The target is a bacterial protein containing a peptidase S24/S26A/S26B/S26C domain, and the binder is a 117-residue nanobody.

Target sequence: MARSGENFALRVKGESMRDDGILPGDIVIVHKQSTARNGQTVLALVNQEATIKKYYRKAARIELHPANTEMKPIIVTPKDDFQIQGIVIGLIRHCE

Starting nanobody: QVQLVESGGGLVQPGGSLRLSCAASRSISSFLLMGWYRQAPGKERESVASHNWPGNTYYADSVKGRFTISRDNAKNTVYLQMNSLKPEDTAVYYCTTLTVLDNERSWGQGTQVTVSS

The predicted pose of the binder on its target:
């Protein structure tokens, strides 16, 4: 599952990607990179807070979309401090 | 759990300088973010400066050009160099980290910085 370059693991805390099957308590494997393609699931820092969302760059703005119909996208404005930390490439879950 | 201990605060005249230090209790090979927040009396805690991989820094507009964040990986210590201090910089300064794997934010107990007018 590892790609070339560095990877790291992160425990999921929120439910924003629930409908893509990423649940609180899961461990995601993140490939370190600072860019993303549309539709990729990213780990990002927005104003110094971590979030996992689907990344979309539109003509005038970046949108971070949850996979959860009960949640709204984050619209990244020029005033926001936004940094992609990497791409989610794997998932580890203990299932019973 | 990561314990964070701040030091270097104190009383300083306007225009002066201080360097804050934050020592982490454990060696963690990577953090998503290490940084500094501050809280003045009667105000909400606000972000001051942070450092994340792959080496990006953030500075609040109110401190840009005056404050510099840096890190000594061998000592597991992050620094905040504060120059040209103003009375409005008076606050308790808190070190914070967001760790990989546990995805937990940790806070220090804070160090007081007082800039006398």
């Amino acid at each position: 599952m590892a790609r070339s370059g560095e990877n790291f693991a992160l425990r999921v805390k929120g439910e924003s990607m629930r409908d893509d099957g990423i649940l609180p308590g899961d461990i995601v494997i993140v490939h370190k990179q600072s860019t993303a393609r549309n539709g990729q699931t990213v780990l990002a820092l927005v104003n110094q807070e971590a979030t996992i969302k689907k990344y979309y760059r539109k003509a005038a703005r970046i949108e971070l979309h949850p996979a959860n119909t009960e949640m709204k996208p984050i619209i990244v404005t020029p005033k926001d401090d936004f940094q992609i930390q990497g791409i989610v490439i794997g998932l580890i879950r203990h299932c019973e | 759990q990561v314990q964070l201990v701040e030091s270097g605060g104190g009383l300083v005249q306007p225009g002066g300088s201080l360097r804050l230090s934050c020592a982490a209790s454990r060696s963690i090979s990577s953090f998503l973010l290490m940084g500094w927040y501050r809280q003045a009396p009667g105000k909400e805690r606000e972000s001051v400066a942070s450092h994340n991989w792959p080496g990006n820094t953030y500075y609040a507009d109110s401190v840009k050009g005056r404050f510099t964040i840096s890190r000594d990986n061998a000592k597991n210590t992050v620094y905040l160099q504060m120059n040209s201090l103003k009375p409005e910089d008076t606050a308790v300064y808190y070190c914070t980290t967001l760790t990989v794997l546990d995805n937990e934010r940790s806070w220090g107990q804070g160090t007081q910085v007082t800039v006398s007018s």

The site lies mostly on strands, where the target's nonpolar Phe8, Leu10, Ile27, Leu43, Leu45 and Ala50 are accompanied by polar residues such as Gln48, Glu49, Gln83 and Gln85. The nanobody initially engages it with all three binding loops, CDR1 to CDR3, and one framework residue. Numbering is sequential along each chain and follows no antibody scheme.

All structures and binding effects are computed rather than measured. Each variant is built on and compared with the incumbent, the best design so far, and its mutations carry forward only if it improves on that design.

## Variant 1: L101W/R105H

Predicted binding after L101W/R105H is greatly reduced. In the incumbent's CDR3, Leu101 pairs its backbone with target Ala9 and Arg11 and rests against Ile27, while Arg105 forms a salt bridge with target Glu49. The variant cannot be placed reliably, so crowding by tryptophan and loss of the charge pair are only inferences.

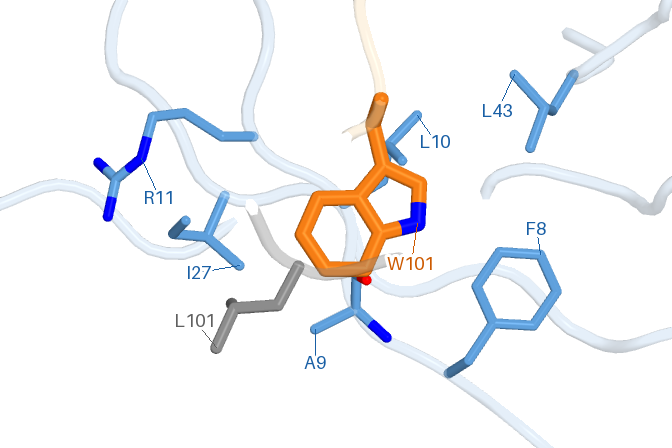
L101W laid onto the earlier pose, with the old side chain gray, the new one orange, and target residues including Ala9, Arg11 and Ile27 blue. Throughout, dashed lines are the polar contacts of just the one model drawn; a bond that most other predictions lack is treated as absent in the text.

## Variant 2: Y58W/N103Y

Y58W/N103Y destabilizes the modelled complex. Tyr58 of CDR2 originally lies against target Gln48 and Asp81, and Asn103 of CDR3 hydrogen-bonds to target Arg11 and Lys13. Both replacements are bulkier and may fit poorly, though their contacts are uncertain.

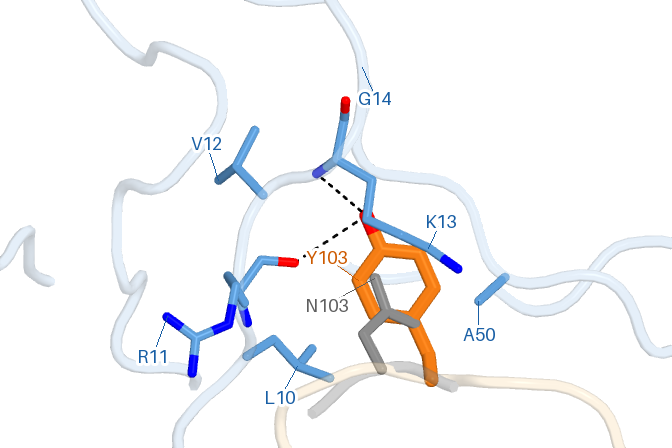
N103Y beside target Leu10, Arg11 and Lys13.

## Variant 3: Y58F/E104P

Y58F/E104P is expected to make a much looser binder. Binder Tyr58 loses its hydroxyl, and CDR3's Glu104, which only grazes target Lys13, becomes proline. No dependable pose emerges, but proline could distort the loop between two interface residues.

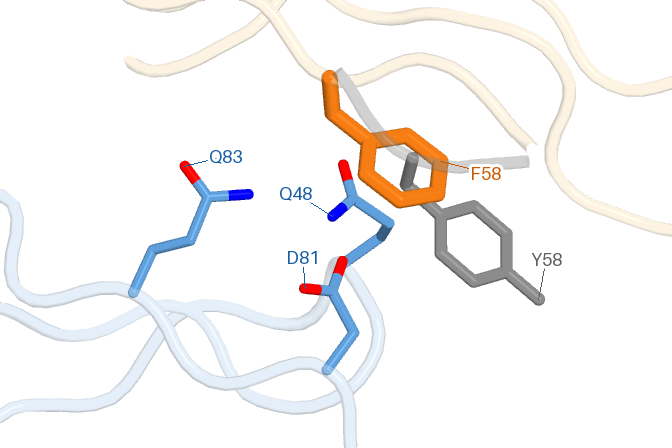
Y58F with target Gln48, Asp81 and Gln83.

## Variant 4: N52D/W53F

With N52D/W53F, the nanobody underperforms the incumbent in the model. In CDR2, Asn52 originally touches target Leu45, and Trp53 covers target Lys32, Gln33 and Gln85. A charge beside leucine or a smaller ring could be costly, but the new arrangement is unresolved.

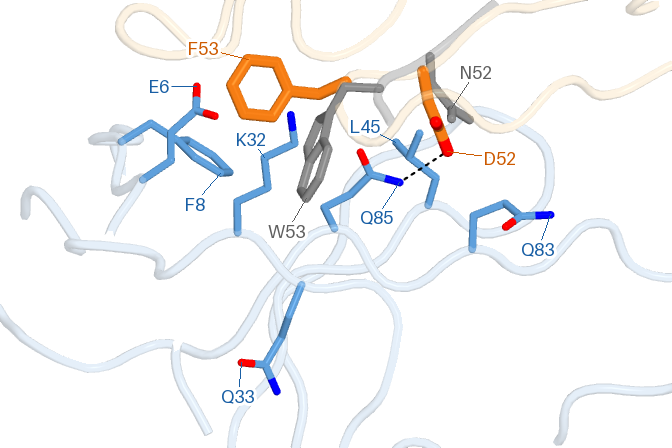
N52D/W53F near target Lys32, Gln33, Leu45 and Gln85.

## Variant 5: Y58K/L98F

Y58K/L98F appears to compromise predicted binding severely. Lysine removes the binder's ring from target Gln48 and Asp81, while phenylalanine enlarges a CDR3 residue that had merely brushed target Leu45 and Ala50. Without a trustworthy pose, the cause stays open.

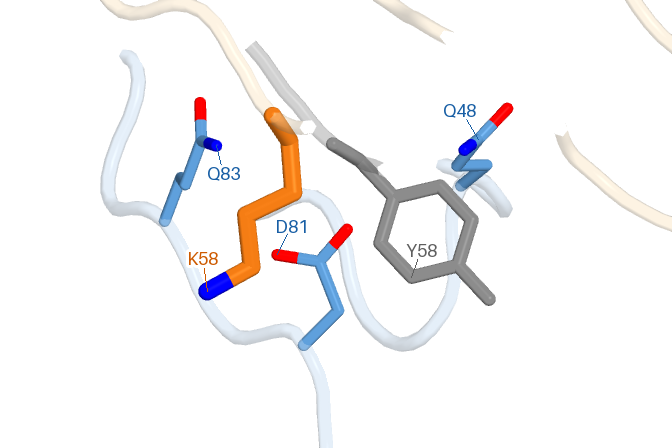
Y58K beside target Gln48, Asp81 and Gln83.

## Variant 6: L33N/N56T

Computed binding after L33N/N56T is reduced. CDR2's Thr56 preserves the hydrogen bond to target Gln83, but CDR1's Asn33 scarcely reaches target Gln48, against which leucine had packed. Binder Trp53 also leaves target Gln33, so thinner packing is a plausible cause.

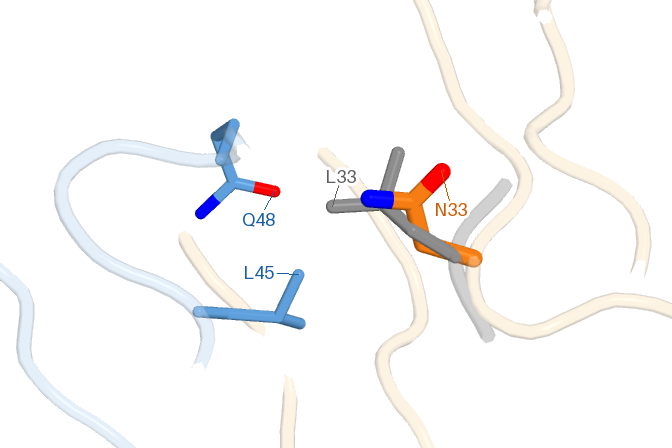
L33N with target Leu45 and Gln48.

## Variant 7: P54L/N103L

P54L/N103L stabilizes the modelled complex, and this variant becomes the incumbent. In CDR2, Pro54 had no lasting contact, whereas Leu54 reaches target Lys32, Ser34 and Gln85. Binder Leu103 trades asparagine's hydrogen bonds for packing against target Leu10, Leu43 and Ala50. Either leucine may help by burying nonpolar surface. Elsewhere, binder Ser50 replaces Ser47 in bonding to target Gln48, and binder Asn52 shifts from target Leu45 to a hydrogen bond with Gln83.

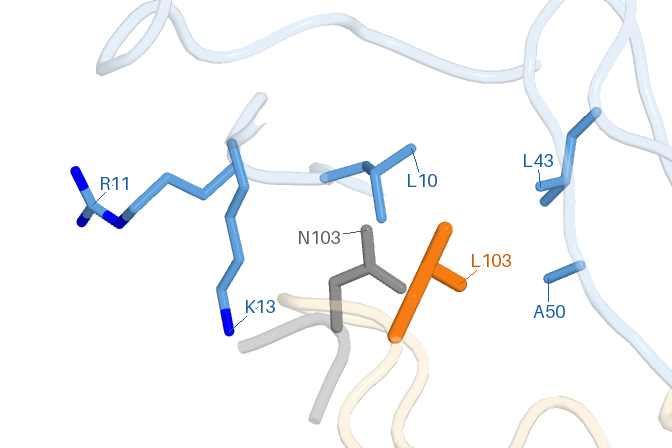
N103L among target Leu10, Leu43 and Ala50.

## Variant 8: L33G/L103D

L33G/L103D is predicted to make a far looser binder. Glycine removes the side chain that met target Gln48, and aspartate would bring a charge to target Leu10, Leu43 and Ala50. Burying a carboxylate there should be costly, although the variant's placement is uncertain.

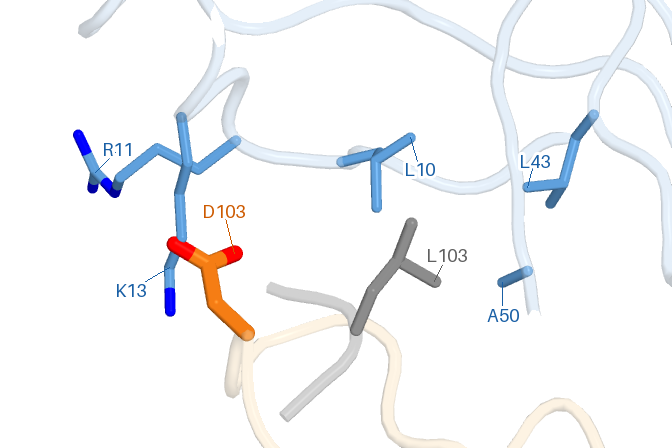
L103D laid onto the earlier pose, near target Leu10, Leu43 and Ala50.

## Variant 9: Y58F/L98F

Carrying Y58F/L98F, the nanobody falls below the incumbent in predicted binding. Binder Phe58 keeps tyrosine's partners, Phe98 presses on target Glu49 and Ala50 where leucine made only light contacts, and binder Asn56 gains a hydrogen bond to target Gln83. These contacts do not explain the decline.

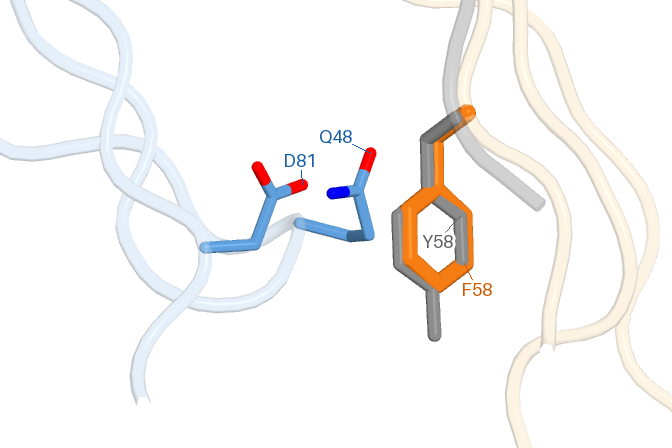
Y58F against target Gln48 and Asp81.

## Variant 10: L33F/L98Q

L33F/L98Q appears to weaken modelled binding sharply. Both binder leucines lie by target Gln48, with Leu98 also skimming target Leu45 and Ala50. Added bulk or polarity may suit this region poorly, but no reliable structure shows how.

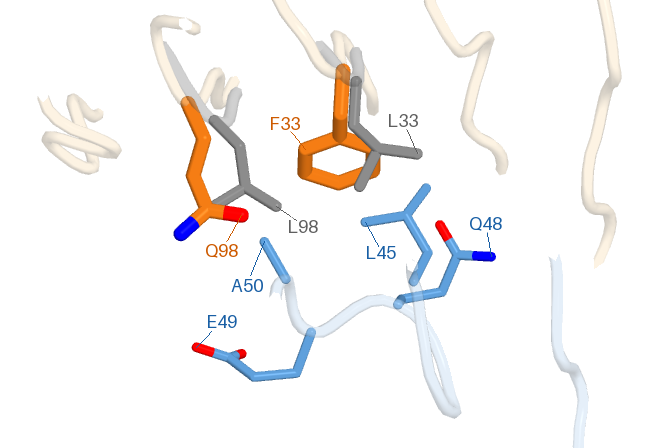
L33F/L98Q around target Leu45, Gln48, Glu49 and Ala50.

## Variant 11: W53Q/R105S

Expected binding after W53Q/R105S is greatly reduced. The incumbent's Trp53 spans target Phe8, Lys32, Leu43 and Gln85, and its Arg105 bonds to target Glu49 and the Gln48 backbone. The new contacts are undetermined, but glutamine lacks the broad ring and serine cannot form the salt bridge.

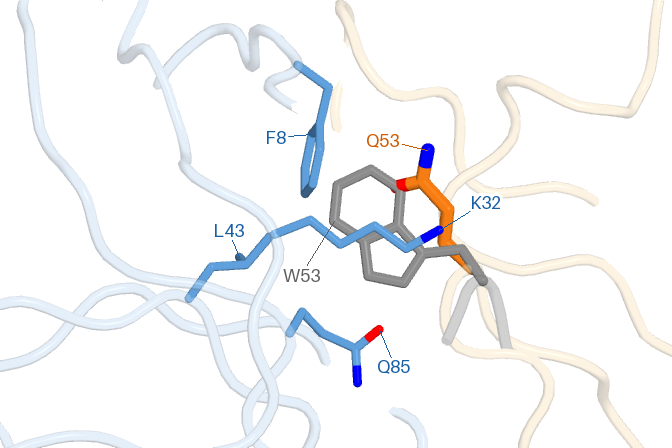
W53Q with target Phe8, Lys32, Leu43 and Gln85.

## Variant 12: L32V/L101N/D102G/L103W

L32V/L101N/D102G/L103W strongly destabilizes the computed complex. In CDR1, Val32 loses target Leu43. In CDR3, Asn101 loses the backbone pairing with target Arg11, and Gly102 retains little contact with target Lys13. Binder Trp103 reaches further, to target Met17 and Ile52, but may displace its neighbours or simply fail to offset their losses.

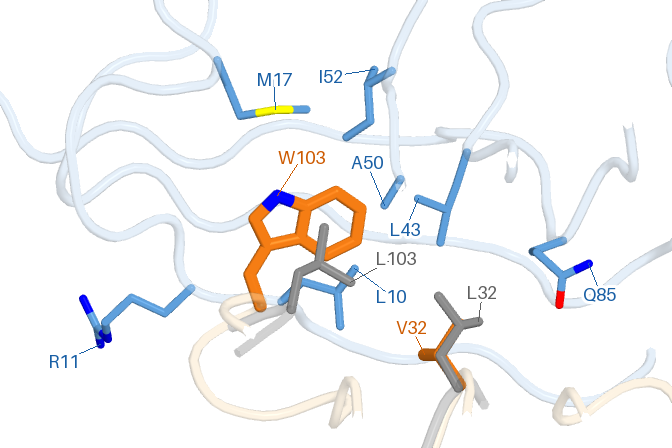
L32V/L103W among target Leu10, Met17, Leu43, Ile52 and Gln85.

## Variant 13: L101I/D102W

L101I/D102W is predicted to loosen binding. Binder Ile101 keeps the backbone bond to target Arg11, while Trp102 leans on that arginine instead of target Lys13. Branching near the backbone or removing an acid beside two basic residues might be responsible.

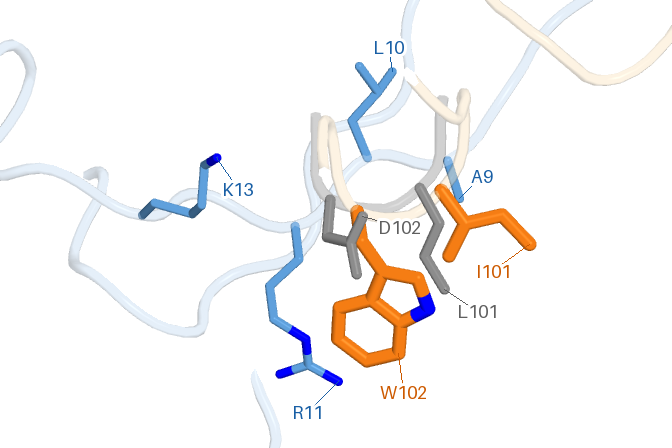
L101I/D102W along target Ala9, Leu10, Arg11 and Lys13.

## Variant 14: G55D/L98V

With G55D/L98V, the nanobody outperforms the incumbent in the model and replaces it. CDR2 position 55 has no persistent target contact before or after. Binder Val98 keeps only a glancing touch on target Ala50, withdrawing from Leu45 and Gln48. The contacts leave this gain unexplained.

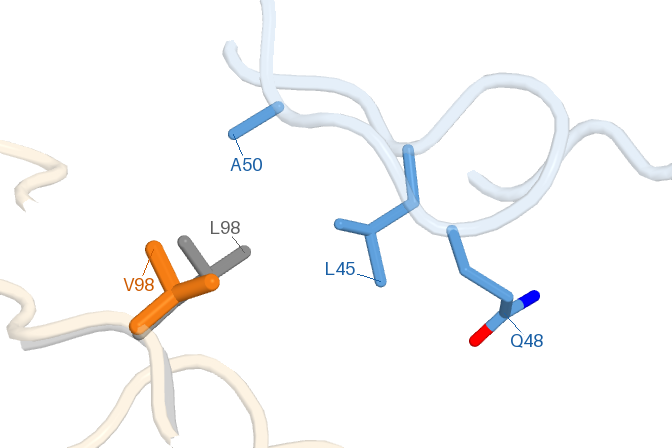
L98V near target Leu45, Gln48 and Ala50.

## Variant 15: V100L/E104D

V100L/E104D appears roughly neutral for predicted binding and is not kept. CDR3's Leu100 meets target Phe8 as valine did, and backbone pairing with target Arg11 shifts from binder residue 101 to 100 and 102. The shorter Asp104 loses glutamate's salt bridge to target Lys13, so gains and losses may cancel.

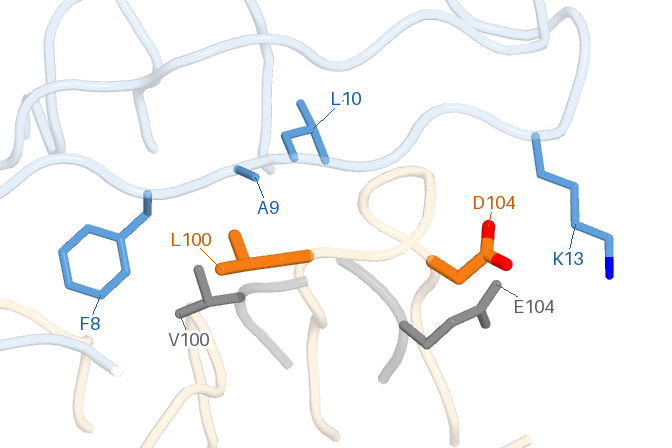
V100L/E104D with target Phe8, Ala9, Leu10 and Lys13.

## Variant 16: W53F/Y58K/D102T/E104D

Modelled binding after W53F/Y58K/D102T/E104D is much reduced. Binder Phe53 keeps target Phe8 and Lys32 but loses Val30, Leu43 and the hydrogen bonds to Gln85. Binder Lys58 forms a salt bridge with target Asp81 but leaves Gln48, as does binder Ser50. In CDR3, Thr102 remains peripheral and Asp104 keeps the bridge to target Lys13. The losses in CDR2 may dominate.

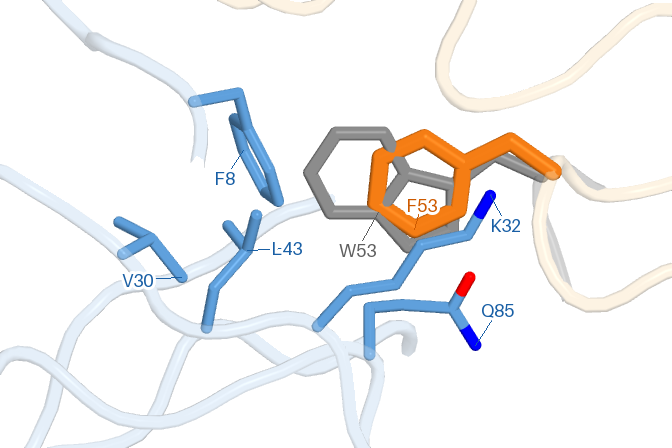
W53F among target Phe8, Val30, Lys32, Leu43 and Gln85.

## Variant 17: W53V/L101F

W53V/L101F leaves the complex's predicted stability about unchanged, so the incumbent stays. Of tryptophan's broad contacts, binder Val53 retains only packing against target Gln85. Binder Phe101 keeps its backbone bond and adds packing against target Ala9, Arg11 and Ile27, perhaps compensating.

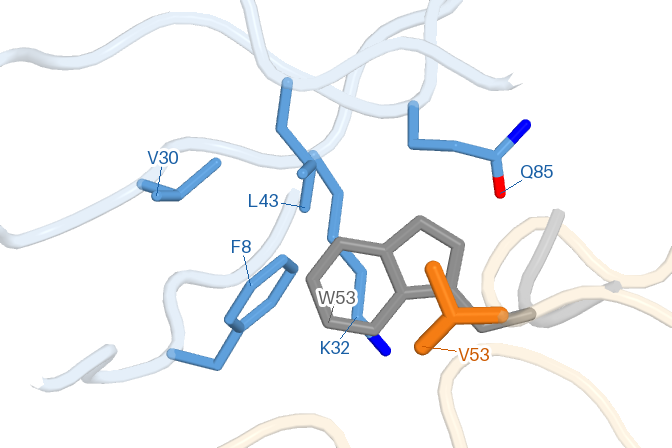
W53V with target Phe8, Val30, Lys32, Leu43 and Gln85.

## Variant 18: W53V/V98I/V100L/L101F

W53V/V98I/V100L/L101F is expected to make a tighter binder, which becomes the incumbent. Binder Val53 again keeps only target Gln85, while Phe101 covers target Ala9, Leu10, Arg11 and Ile27. Binder Leu100 stays on target Phe8, Ile98 brushes target Leu45, Gln48 and Ala50, and binder Leu32 gains target Leu45. Comparison with variant 17 suggests that V98I, V100L or both help in this setting, possibly by filling space better.

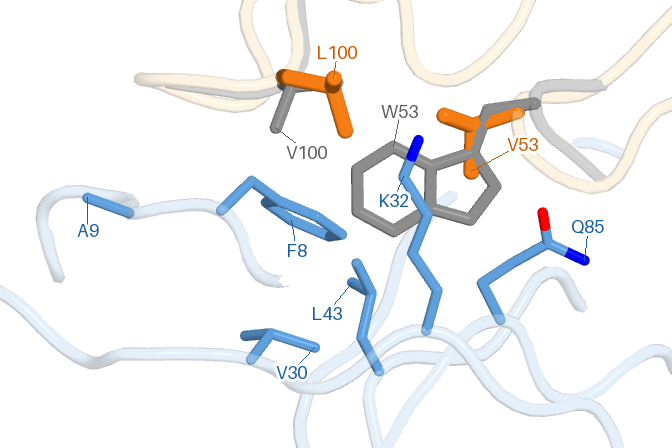
W53V/V100L near target Phe8, Ala9, Leu43 and Gln85.

## Variant 19: S29G/Y58R

With S29G/Y58R, the nanobody performs about like the incumbent in the model, and neither mutation is kept. CDR1 position 29 makes no stable contact either way. Binder Arg58 leaves target Gln48 for a salt bridge to Asp81 and a hydrogen bond to Gln83, while binder Leu33 loses target Leu45. Polar gains may balance lost packing.

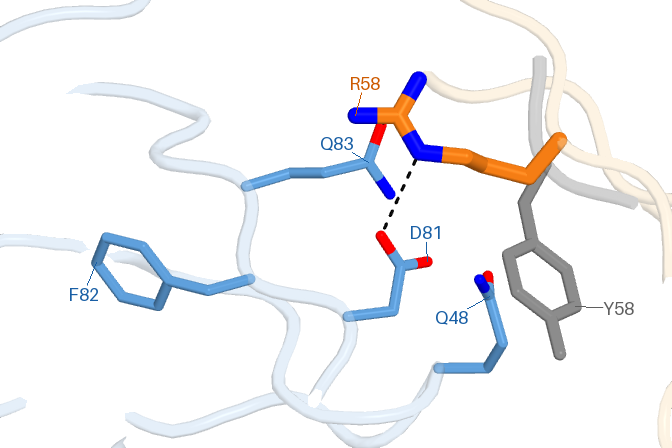
Y58R beside target Gln48, Asp81 and Gln83.

## The final design and the target's preferences

Variant 18 is the best design overall. It differs from the start by W53V/P54L/G55D/L98I/V100L/L101F/N103L and is predicted to bind far better, with a confidently modelled interface.

Final nanobody: QVQLVESGGGLVQPGGSLRLSCAASRSISSFLLMGWYRQAPGKERESVASHNVLDNTYYADSVKGRFTISRDNAKNTVYLQMNSLKPEDTAVYYCTTITLFDLERSWGQGTQVTVSS

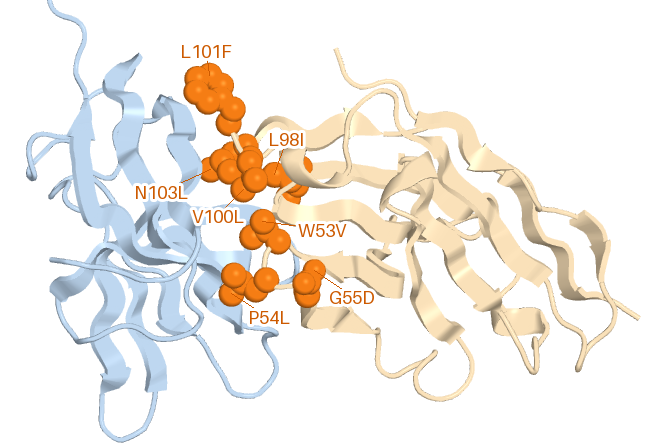
The final complex, with the target pale blue, the binder pale orange, and side chains that differ from the start as orange spheres.

The predictions favor nonpolar coverage of the target's strands, although mutations always came in groups and individual preferences are inferred. In CDR3, this means Leu100 on target Phe8, Phe101 against target Ile27 with its backbone paired to Arg11, and Leu103 among target Leu10, Leu43, Ala50 and Ile52. CDR1's Leu32 and Leu33 together cover target Leu43, Leu45 and Gln48, while CDR2's Val53 and Leu54 meet target Gln85. Valine or isoleucine suits binder position 98.

Polar partners complete the fit. Binder Ser50 and Asn52 hydrogen-bond to target Gln48 and Gln83, and binder Glu104 and Arg105 pair with target Lys13 and Glu49. Beside target Asp81, binder position 58 takes tyrosine or, apparently, arginine.

The predictions disfavor variants that replace binder Leu33, Asp102 or Arg105, put phenylalanine or glutamine at 53 or 98, or bring an acid or a large aromatic to 103. Extra bulk alone is not enough: they favor nonpolar side chains sized to each patch, with the backbone pairing and salt bridges intact.